Designing a nanobody against a DUF4276 family protein

An aspartate sits on a beta strand of the DUF4276 family protein from Acidithiobacillus, its negative charge flanked in sequence by a phenylalanine and a leucine. This strand and the helices and loops around it form the site explored here with a nanobody, a single antibody domain whose variable loops are called CDR1, CDR2 and CDR3.

The target sequence: MNIYLVVEGEKTETLVYNKWIGYTNNSLRVVRSISDVSVNNVYMIVGNGWPCYLDRIKAAVEDVCTKTDAHGLQLFSRLVVAVDTETVTVEEKTAEITKTVTEALNGSHMAFDLHVVAQHFCIEAWFLGNKNLVLHTQLALSKEDIKNYNVSKLDPELLCVPSNSSVGSKAQYAEKYLARLIKDKFPKSSYSKNDPGPILHEKYYKSIVSRFNNAGHIQSFGSFIKAFT

The starting nanobody: QVQLVESGGGLVQAGGSLRLSCAASGATFSIESITWFRQAPGKEREFVAAVGLKTDLITYLPSVKGRFTISRDNAKNTVYLQMSSLKPEDTAVYYCGGSTAAYSGRAEFIDYWGQGTQVTVSS

Structure prediction before any mutation:
Amino acid sequence: MNIYLVVEGEKTETLVYNKWIGYTNNSLRVVRSISDVSVNNVYMIVGNGWPCYLDRIKAAVEDVCTKTDAHGLQLFSRLVVAVDTETVTVEEKTAEITKTVTEALNGSHMAFDLHVVAQHFCIEAWFLGNKNLVLHTQLALSKEDIKNYNVSKLDPELLCVPSNSSVGSKAQYAEKYLARLIKDKFPKSSYSKNDPGPILHEKYYKSIVSRFNNAGHIQSFGSFIKAFT
Amino acid sequence: QVQLVESGGGLVQAGGSLRLSCAASGATFSIESITWFRQAPGKEREFVAAVGLKTDLITYLPSVKGRFTISRDNAKNTVYLQMSSLKPEDTAVYYCGGSTAAYSGRAEFIDYWGQGTQVTVSS
Repeated sequence: MNIYLVVEGEKTETLVYNKWIGYTNNSLRVVRSISDVSVNNVYMIVGNGWPCYLDRIKAAVEDVCTKTDAHGLQLFSRLVVAVDTETVTVEEKTAEITKTVTEALNGSHMAFDLHVVAQHFCIEAWFLGNKNLVLHTQLALSKEDIKNYNVSKLDPELLCVPSNSSVGSKAQYAEKYLARLIKDKFPKSSYSKNDPGPILHEKYYKSIVSRFNNAGHIQSFGSFIKAFT
Repeated sequence: QVQLVESGGGLVQAGGSLRLSCAASGATFSIESITWFRQAPGKEREFVAAVGLKTDLITYLPSVKGRFTISRDNAKNTVYLQMSSLKPEDTAVYYCGGSTAAYSGRAEFIDYWGQGTQVTVSS
């Protein structure tokens, strides 16, 4: 099975998906060139943010419909679109992406599966699900964040921004909260969009899976597992 | 587990109508789309129509568009395929399939299958 994957952001999503896909399904291998696609590959492209992301989805639909292997058979059987929900629901974002895909088909039969990996409300909300960032950690930088909203106990997808915060969005707050937690837990590491640090490790990924399975939190993460299994 | 049961098949003359039902039971919360397929003797299963259960987006095989209509009754966990202007070439066993994908156009990615219902269109 070959998968065509469109990720929204160039930095965090490409680095994390490149590792986490293999942790979810070790038979899949991520490739960045269409010429490298053979068997059990995930061809990953970047959407370049909104609204250019819609044009990338339309181009992906065309590629999935037209690209063939050396035997003239359909090369890709699945399209995966990964996107932050931001201010809308998972259902609203899924409907928006599905509508874009069906419009790009322009009446043609869809001979592939569509999976929408809706990252509610941003991908950092998933990363905040690792309760081991809080357990047995001296909370210096993140002390006020934990008082405001303790992500080790409360669902990170329901994160509340403090009323006195200077950040411009809920996603920006989630990013800063995560960076402070990672620095408190791993003083020799850091989190940034360019360098997700410990998030790339299999132990971190397994803590997210455990949060999803055992606490019933970060429910939108289920769409990632469905897409790559 | 999810169980799917088709009904409403039968014998009908060309130009006639039938309504197929796909009743879902069990752990149906995991299903994100329902797709109708059909299989004529000696042929592979062919996509007919699909509905996204969270999105209500509907897609048809071009040869049935305008003749077939998919609809839902959420209270009964049932998806319908209203077939009109039936032709002998519509003769097949009709299957409903449930998938965890937002939309699935391929039989190989259907997670749950019904047993099928025979539709026969006589000339």

All structures here are computer models, and all effects on binding are calculated from them rather than measured. Residues are numbered sequentially along each chain, with no antibody numbering scheme. Each design is built from and compared with the best so far, called the current lead.

1. Phe109→Arg replaces an aromatic ring in the nanobody's CDR3 with a positive charge. The starting design has no reliable placement on the target, so the ring has no contacts to report. Computed binding goes down, and the start remains the current lead. The arginine version cannot be placed reliably either, which leaves the drop unexplained.

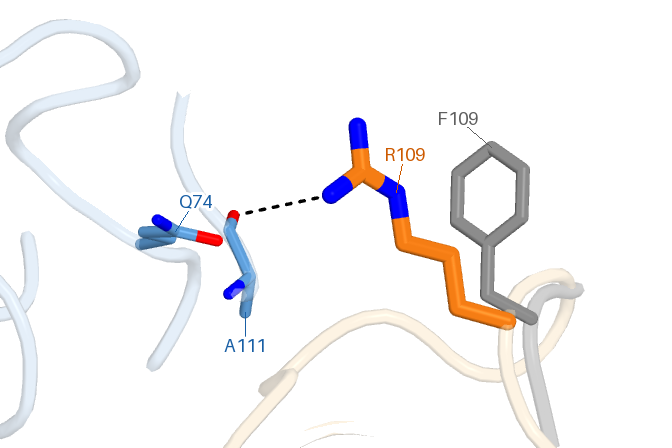
Phe109→Arg near target Gln74 and Ala111, with the old binder laid onto the new pose, the old side chain gray, the new one orange and target residues blue. Dashes in these pictures mark polar contacts in a single prediction; the description keeps to bonds found in a majority of the models.

2. Three changes come together: Thr55→Val and Leu57→Phe in CDR2, and Tyr103→Leu in CDR3. None of the old residues has dependable contacts. The design ranks far higher and becomes the current lead. Val55 now rests against target Ala95, while Phe57 lies across Ala95, Thr98 and Lys99 on the same helix. Leu103 touches target Thr98 and Met110, and its backbone hydrogen bonds to that of target Leu114. The more hydrophobic side chains plausibly help both loops settle against the helix and strand, but this comparison cannot credit any single change.

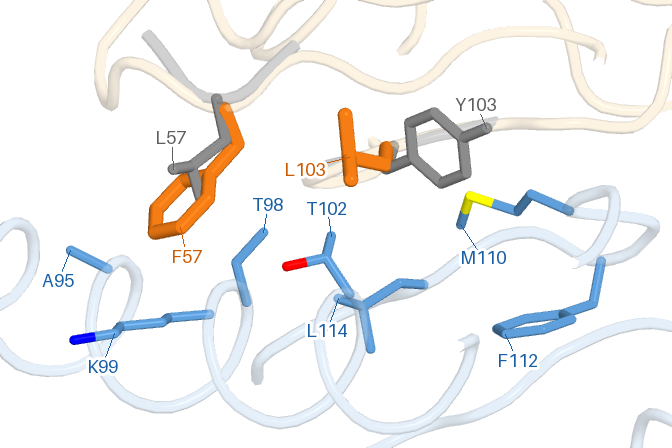
Tyr103→Leu and Leu57→Phe, shown with target Ala95, Thr98, Lys99, Thr102, Met110, Phe112 and Leu114.

3. Glu32→Asp shortens an acidic CDR1 side chain that makes no lasting contact with the target. The change is computed to be favorable and is carried forward. Asp32 forms a salt bridge with target Lys226, perhaps because the shorter, less flexible chain holds its charge in a more useful place. Elsewhere, nanobody Ser104 gains a hydrogen bond to target Asp113, while nanobody Arg106 loses one to the backbone of target Ala111.

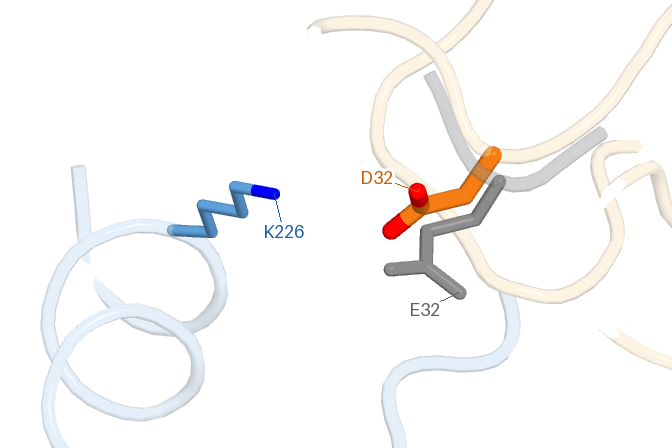
Glu32→Asp, shown with target Lys226.

4. Phe109→Gly removes a ring that, in the current lead, lies against target Met1, Ser77, Arg78 and Asp113. The change is predicted to be tolerated, with about the same ranking, and the current lead stays. Gly109 only grazes Asp113, and nanobody Arg106 loses a hydrogen bond to target Gln74. The ring apparently contributes less than its contacts suggest: touching the target does not always mean stabilizing the complex.

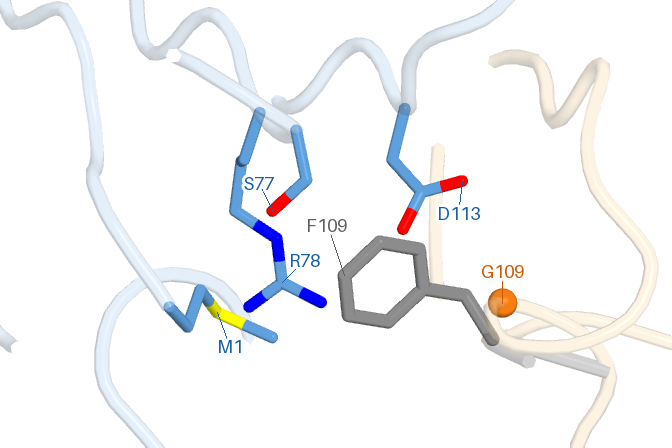
Phe109→Gly, shown with target Met1, Ser77, Arg78 and Asp113.

5. Phe109→Arg returns, this time with the ring sitting among target Met1, Ser77, Arg78 and Asp113. The design ranks lower and is set aside. Arg109 still touches Met1 and Asp113 and hydrogen bonds to Ser77, but nanobody Ser104 loses its hydrogen bond to target Asp113. Although a positive charge beside an aspartate looks attractive, no salt bridge appears. Repulsion from target Arg78, or the cost of partly shielding a charge from water, may outweigh the new bond.

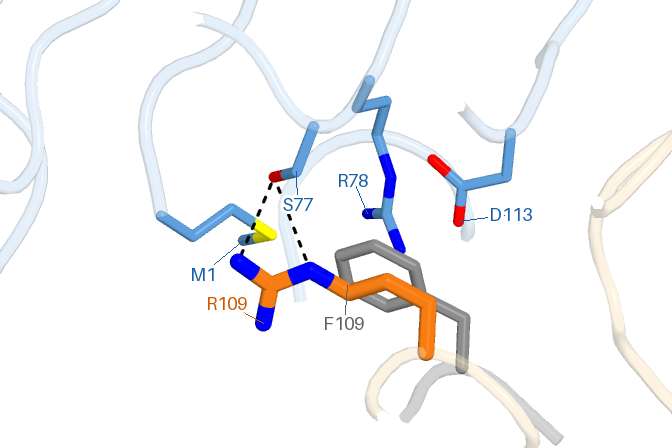
Phe109→Arg, shown with target Met1, Ser77, Arg78 and Asp113.

6. Phe109→Lys puts a flexible chain tipped with an amine in place of the same ring, next to the same target residues. Computed binding goes down sharply, so Phe109 stays. Lys109 contacts target Met1 and Asp113 but lacks arginine's hydrogen bond to Ser77, which may be why it fares worse still. Since glycine is tolerated, the trouble probably comes from adding a long, positively charged side chain rather than from losing the ring.

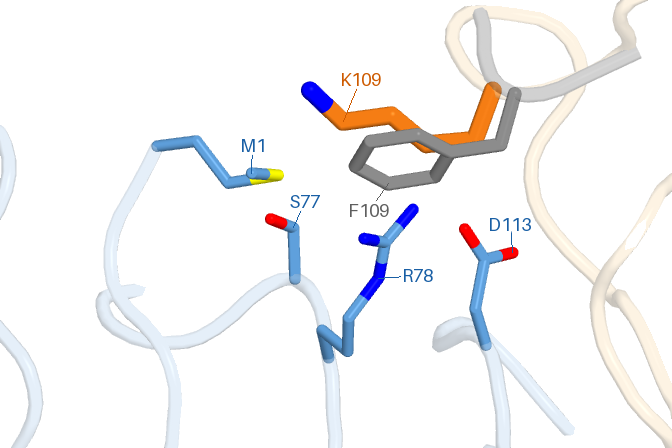
Phe109→Lys, shown with target Met1, Ser77, Arg78 and Asp113.

7. Thr100→Ser takes a methyl group from a CDR3 residue that just brushes target His115 and Lys226. Computed binding is essentially unchanged, and the current lead keeps its threonine. Ser100 sits against Lys226. Both side chains are small and carry a hydroxyl, and the methyl group seems to matter little.

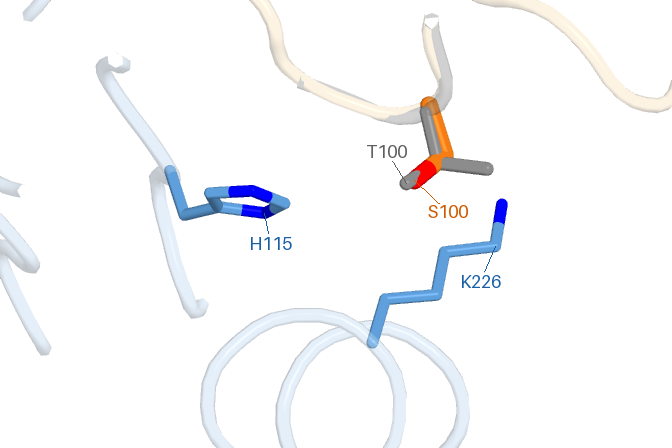
Thr100→Ser, shown with target His115 and Lys226.

8. This design combines Phe57→Met in CDR2 with Thr100→Asp and Ala101→His in CDR3. Beforehand, Phe57 covers target Ala95, Thr98 and Lys99, Thr100 lightly touches target His115 and Lys226, and Ala101 fits against target Asp113 and His115. The combination is predicted to be severely damaging and is dropped. The nanobody no longer has a trustworthy position on the target. Losing the flat ring, adding an acid not far from target Asp113, or crowding the strand with histidine could each contribute, and their effects cannot be separated.

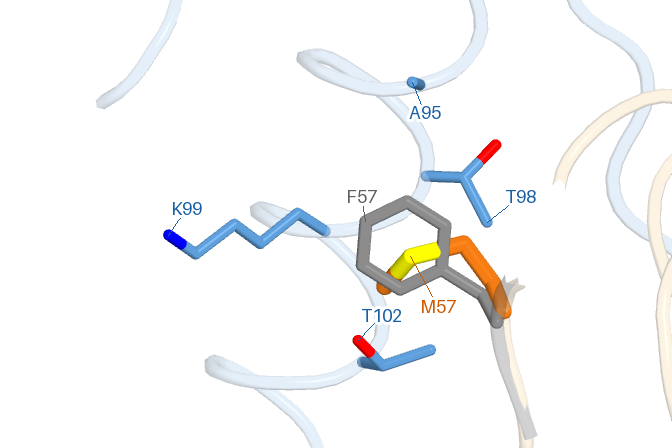
Phe57→Met, shown with target Ala95, Thr98, Lys99 and Thr102.

9. Ala102→Phe enlarges a CDR3 residue that touches target Leu114 and shares a backbone hydrogen bond with it. The design ranks far lower, leaving the current lead in place. No convincing bound arrangement emerges, so there are no new contacts to inspect. Backbone pairing holds this position close to the target, and a reasonable guess is that a phenyl ring cannot fit without pushing the chains apart.

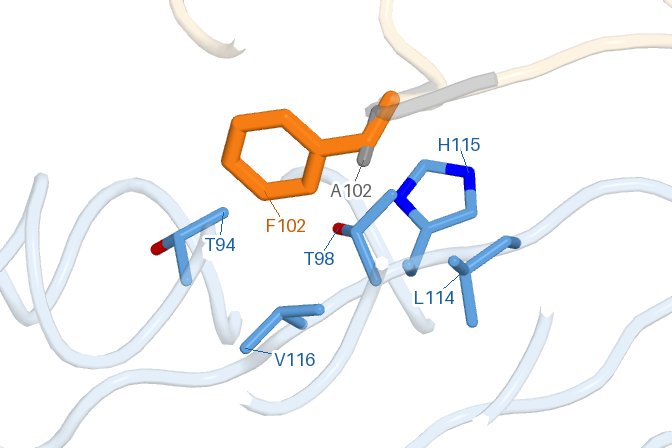
Ala102→Phe, shown with target Thr94, Thr98, Leu114, His115 and Val116.

10. Ala102→Val gives the same alanine, paired with target Leu114, a branched side chain. The change is expected to enhance affinity greatly, and this design becomes the current lead. Val102 keeps both the backbone bond and the packing with Leu114, and also reaches target Thr94, Thr98 and Val116, although nanobody Leu103 loses contact with Thr98. Together, the variants suggest a small hollow between helix and strand that alanine underfills, valine fits and phenylalanine overfills. Valine's preference for extended backbone shapes may also help.

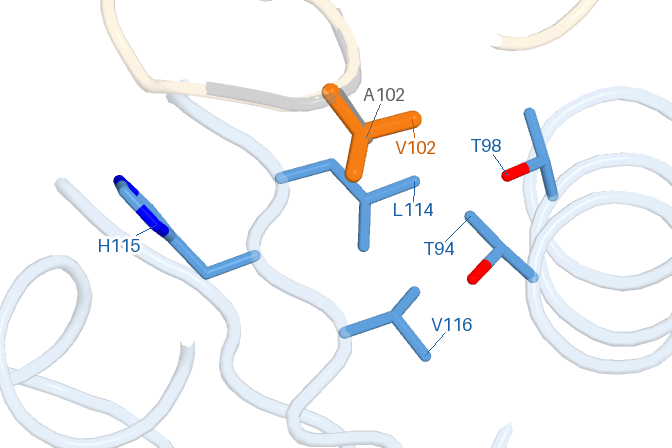
Ala102→Val, shown with target Thr94, Thr98, Leu114, His115 and Val116.

11. Ile58→Thr makes a CDR2 residue smaller and more polar. The isoleucine has no persistent contact with the target. Computed binding goes up, and the change joins the current lead. Thr58 makes no regular contact either, so the interface does not explain the gain. An indirect effect on the loop carrying Phe57 is possible, but speculative.

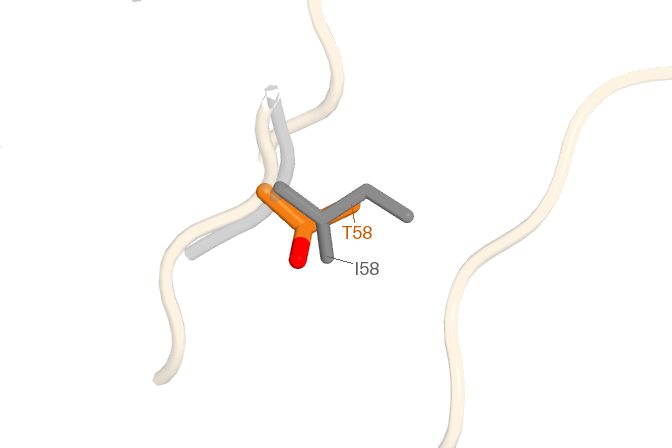
Ile58→Thr, with no target residue close enough to be drawn.

12. Arg106→Pro alters a CDR3 residue lying against target Ser77, Ala111 and Phe112. The change is computed to be unfavorable and is not kept. Pro106 retains the contacts with Ala111 and Phe112 but no longer reaches Ser77, and the backbone of nanobody Gly105 loses its hydrogen bond to target Asp113. A new contact between nanobody Val55 and target Thr98 does not make up the difference. Proline restricts backbone geometry, so it may shift its neighbor out of bonding position.

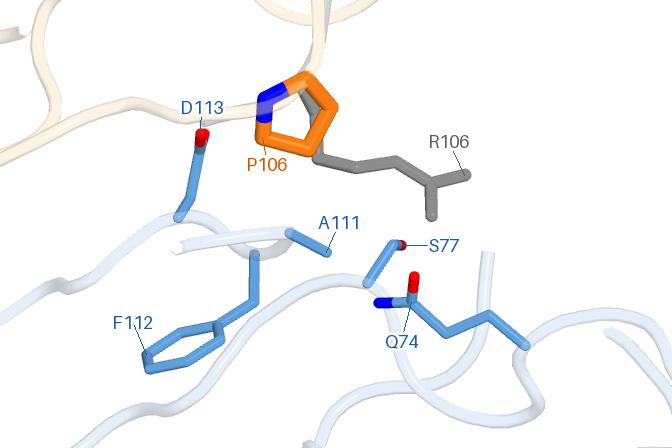
Arg106→Pro, shown with target Gln74, Ser77, Ala111, Phe112 and Asp113.

13. Val55→Thr restores the starting residue at a CDR2 position where valine touches target Thr94 and Ala95. The design ranks about level with the current lead, which keeps Val55. Thr55 meets target Thr94 and Thr98 instead. The two side chains have nearly the same shape, which seems to count for more here than polarity. This hints that the gain in design 2 owes more to the other two changes, though the surrounding sequence now differs.

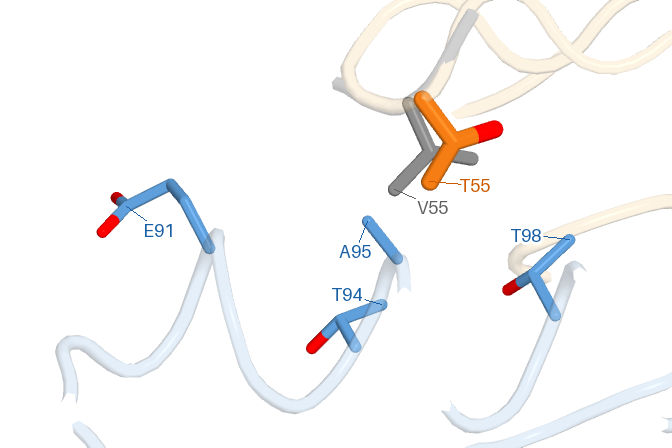
Val55→Thr, shown with target Glu91, Thr94, Ala95 and Thr98.

14. Ser99→Ile places a larger, hydrophobic side chain near the beginning of CDR3, where serine makes only glancing contact with target Asp113. The change is expected to reduce affinity greatly and is discarded. The model no longer settles on a reliable complex, so contacts cannot show why. Isoleucine may crowd the base of the loop and disturb the shape needed to pair with the target strand.

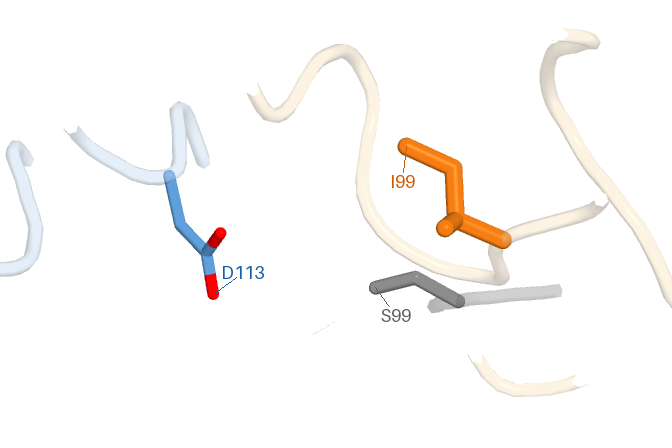
Ser99→Ile, shown with target Asp113.

The best overall is design 11, which carries Glu32→Asp, Thr55→Val, Leu57→Phe, Ile58→Thr, Ala102→Val and Tyr103→Leu. It ranks far higher than the start, and its interface is predicted with confidence.

Its sequence: QVQLVESGGGLVQAGGSLRLSCAASGATFSIDSITWFRQAPGKEREFVAAVGLKVDFTTYLPSVKGRFTISRDNAKNTVYLQMSSLKPEDTAVYYCGGSTAVLSGRAEFIDYWGQGTQVTVSS

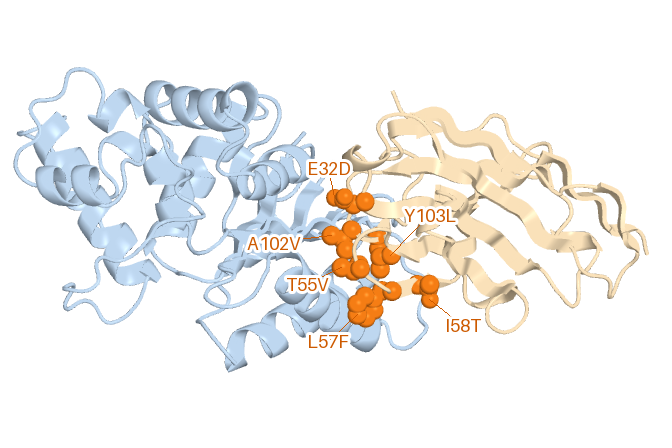
The whole final complex, with the target pale blue, the nanobody pale orange and side chains that differ from the start as orange spheres.

For this target, the predictions favor a CDR3 that runs alongside the target strand, backbone to backbone. Nanobody Val102 and Leu103 pair with target Leu114, and Gly105 pairs with target Phe112, while Ser104 and the Gly105 backbone hydrogen bond to target Asp113. The clearest side-chain preference is at nanobody position 102, where a compact, branched hydrophobic residue bridges helix and strand.

Around that core, the favored design places an aromatic Phe57 on the target helix and an aliphatic Leu103 on target Met110, though neither is tested alone. A short acid at nanobody position 32 meets target Lys226, and framework residues Phe47, Leu61 and Pro62 gather around target His109. Valine and threonine both serve at nanobody position 55, as do threonine and serine at 100, while threonine is preferred to isoleucine at 58 for reasons the contacts leave open.

The predictions argue against a bulky ring at nanobody position 102, isoleucine at 99, proline at 106, a positive charge at 109, and the combination of Met57, Asp100 and His101. Overall, they favor filling the space beside the strand with modest side chains while keeping the backbone hydrogen bonds intact.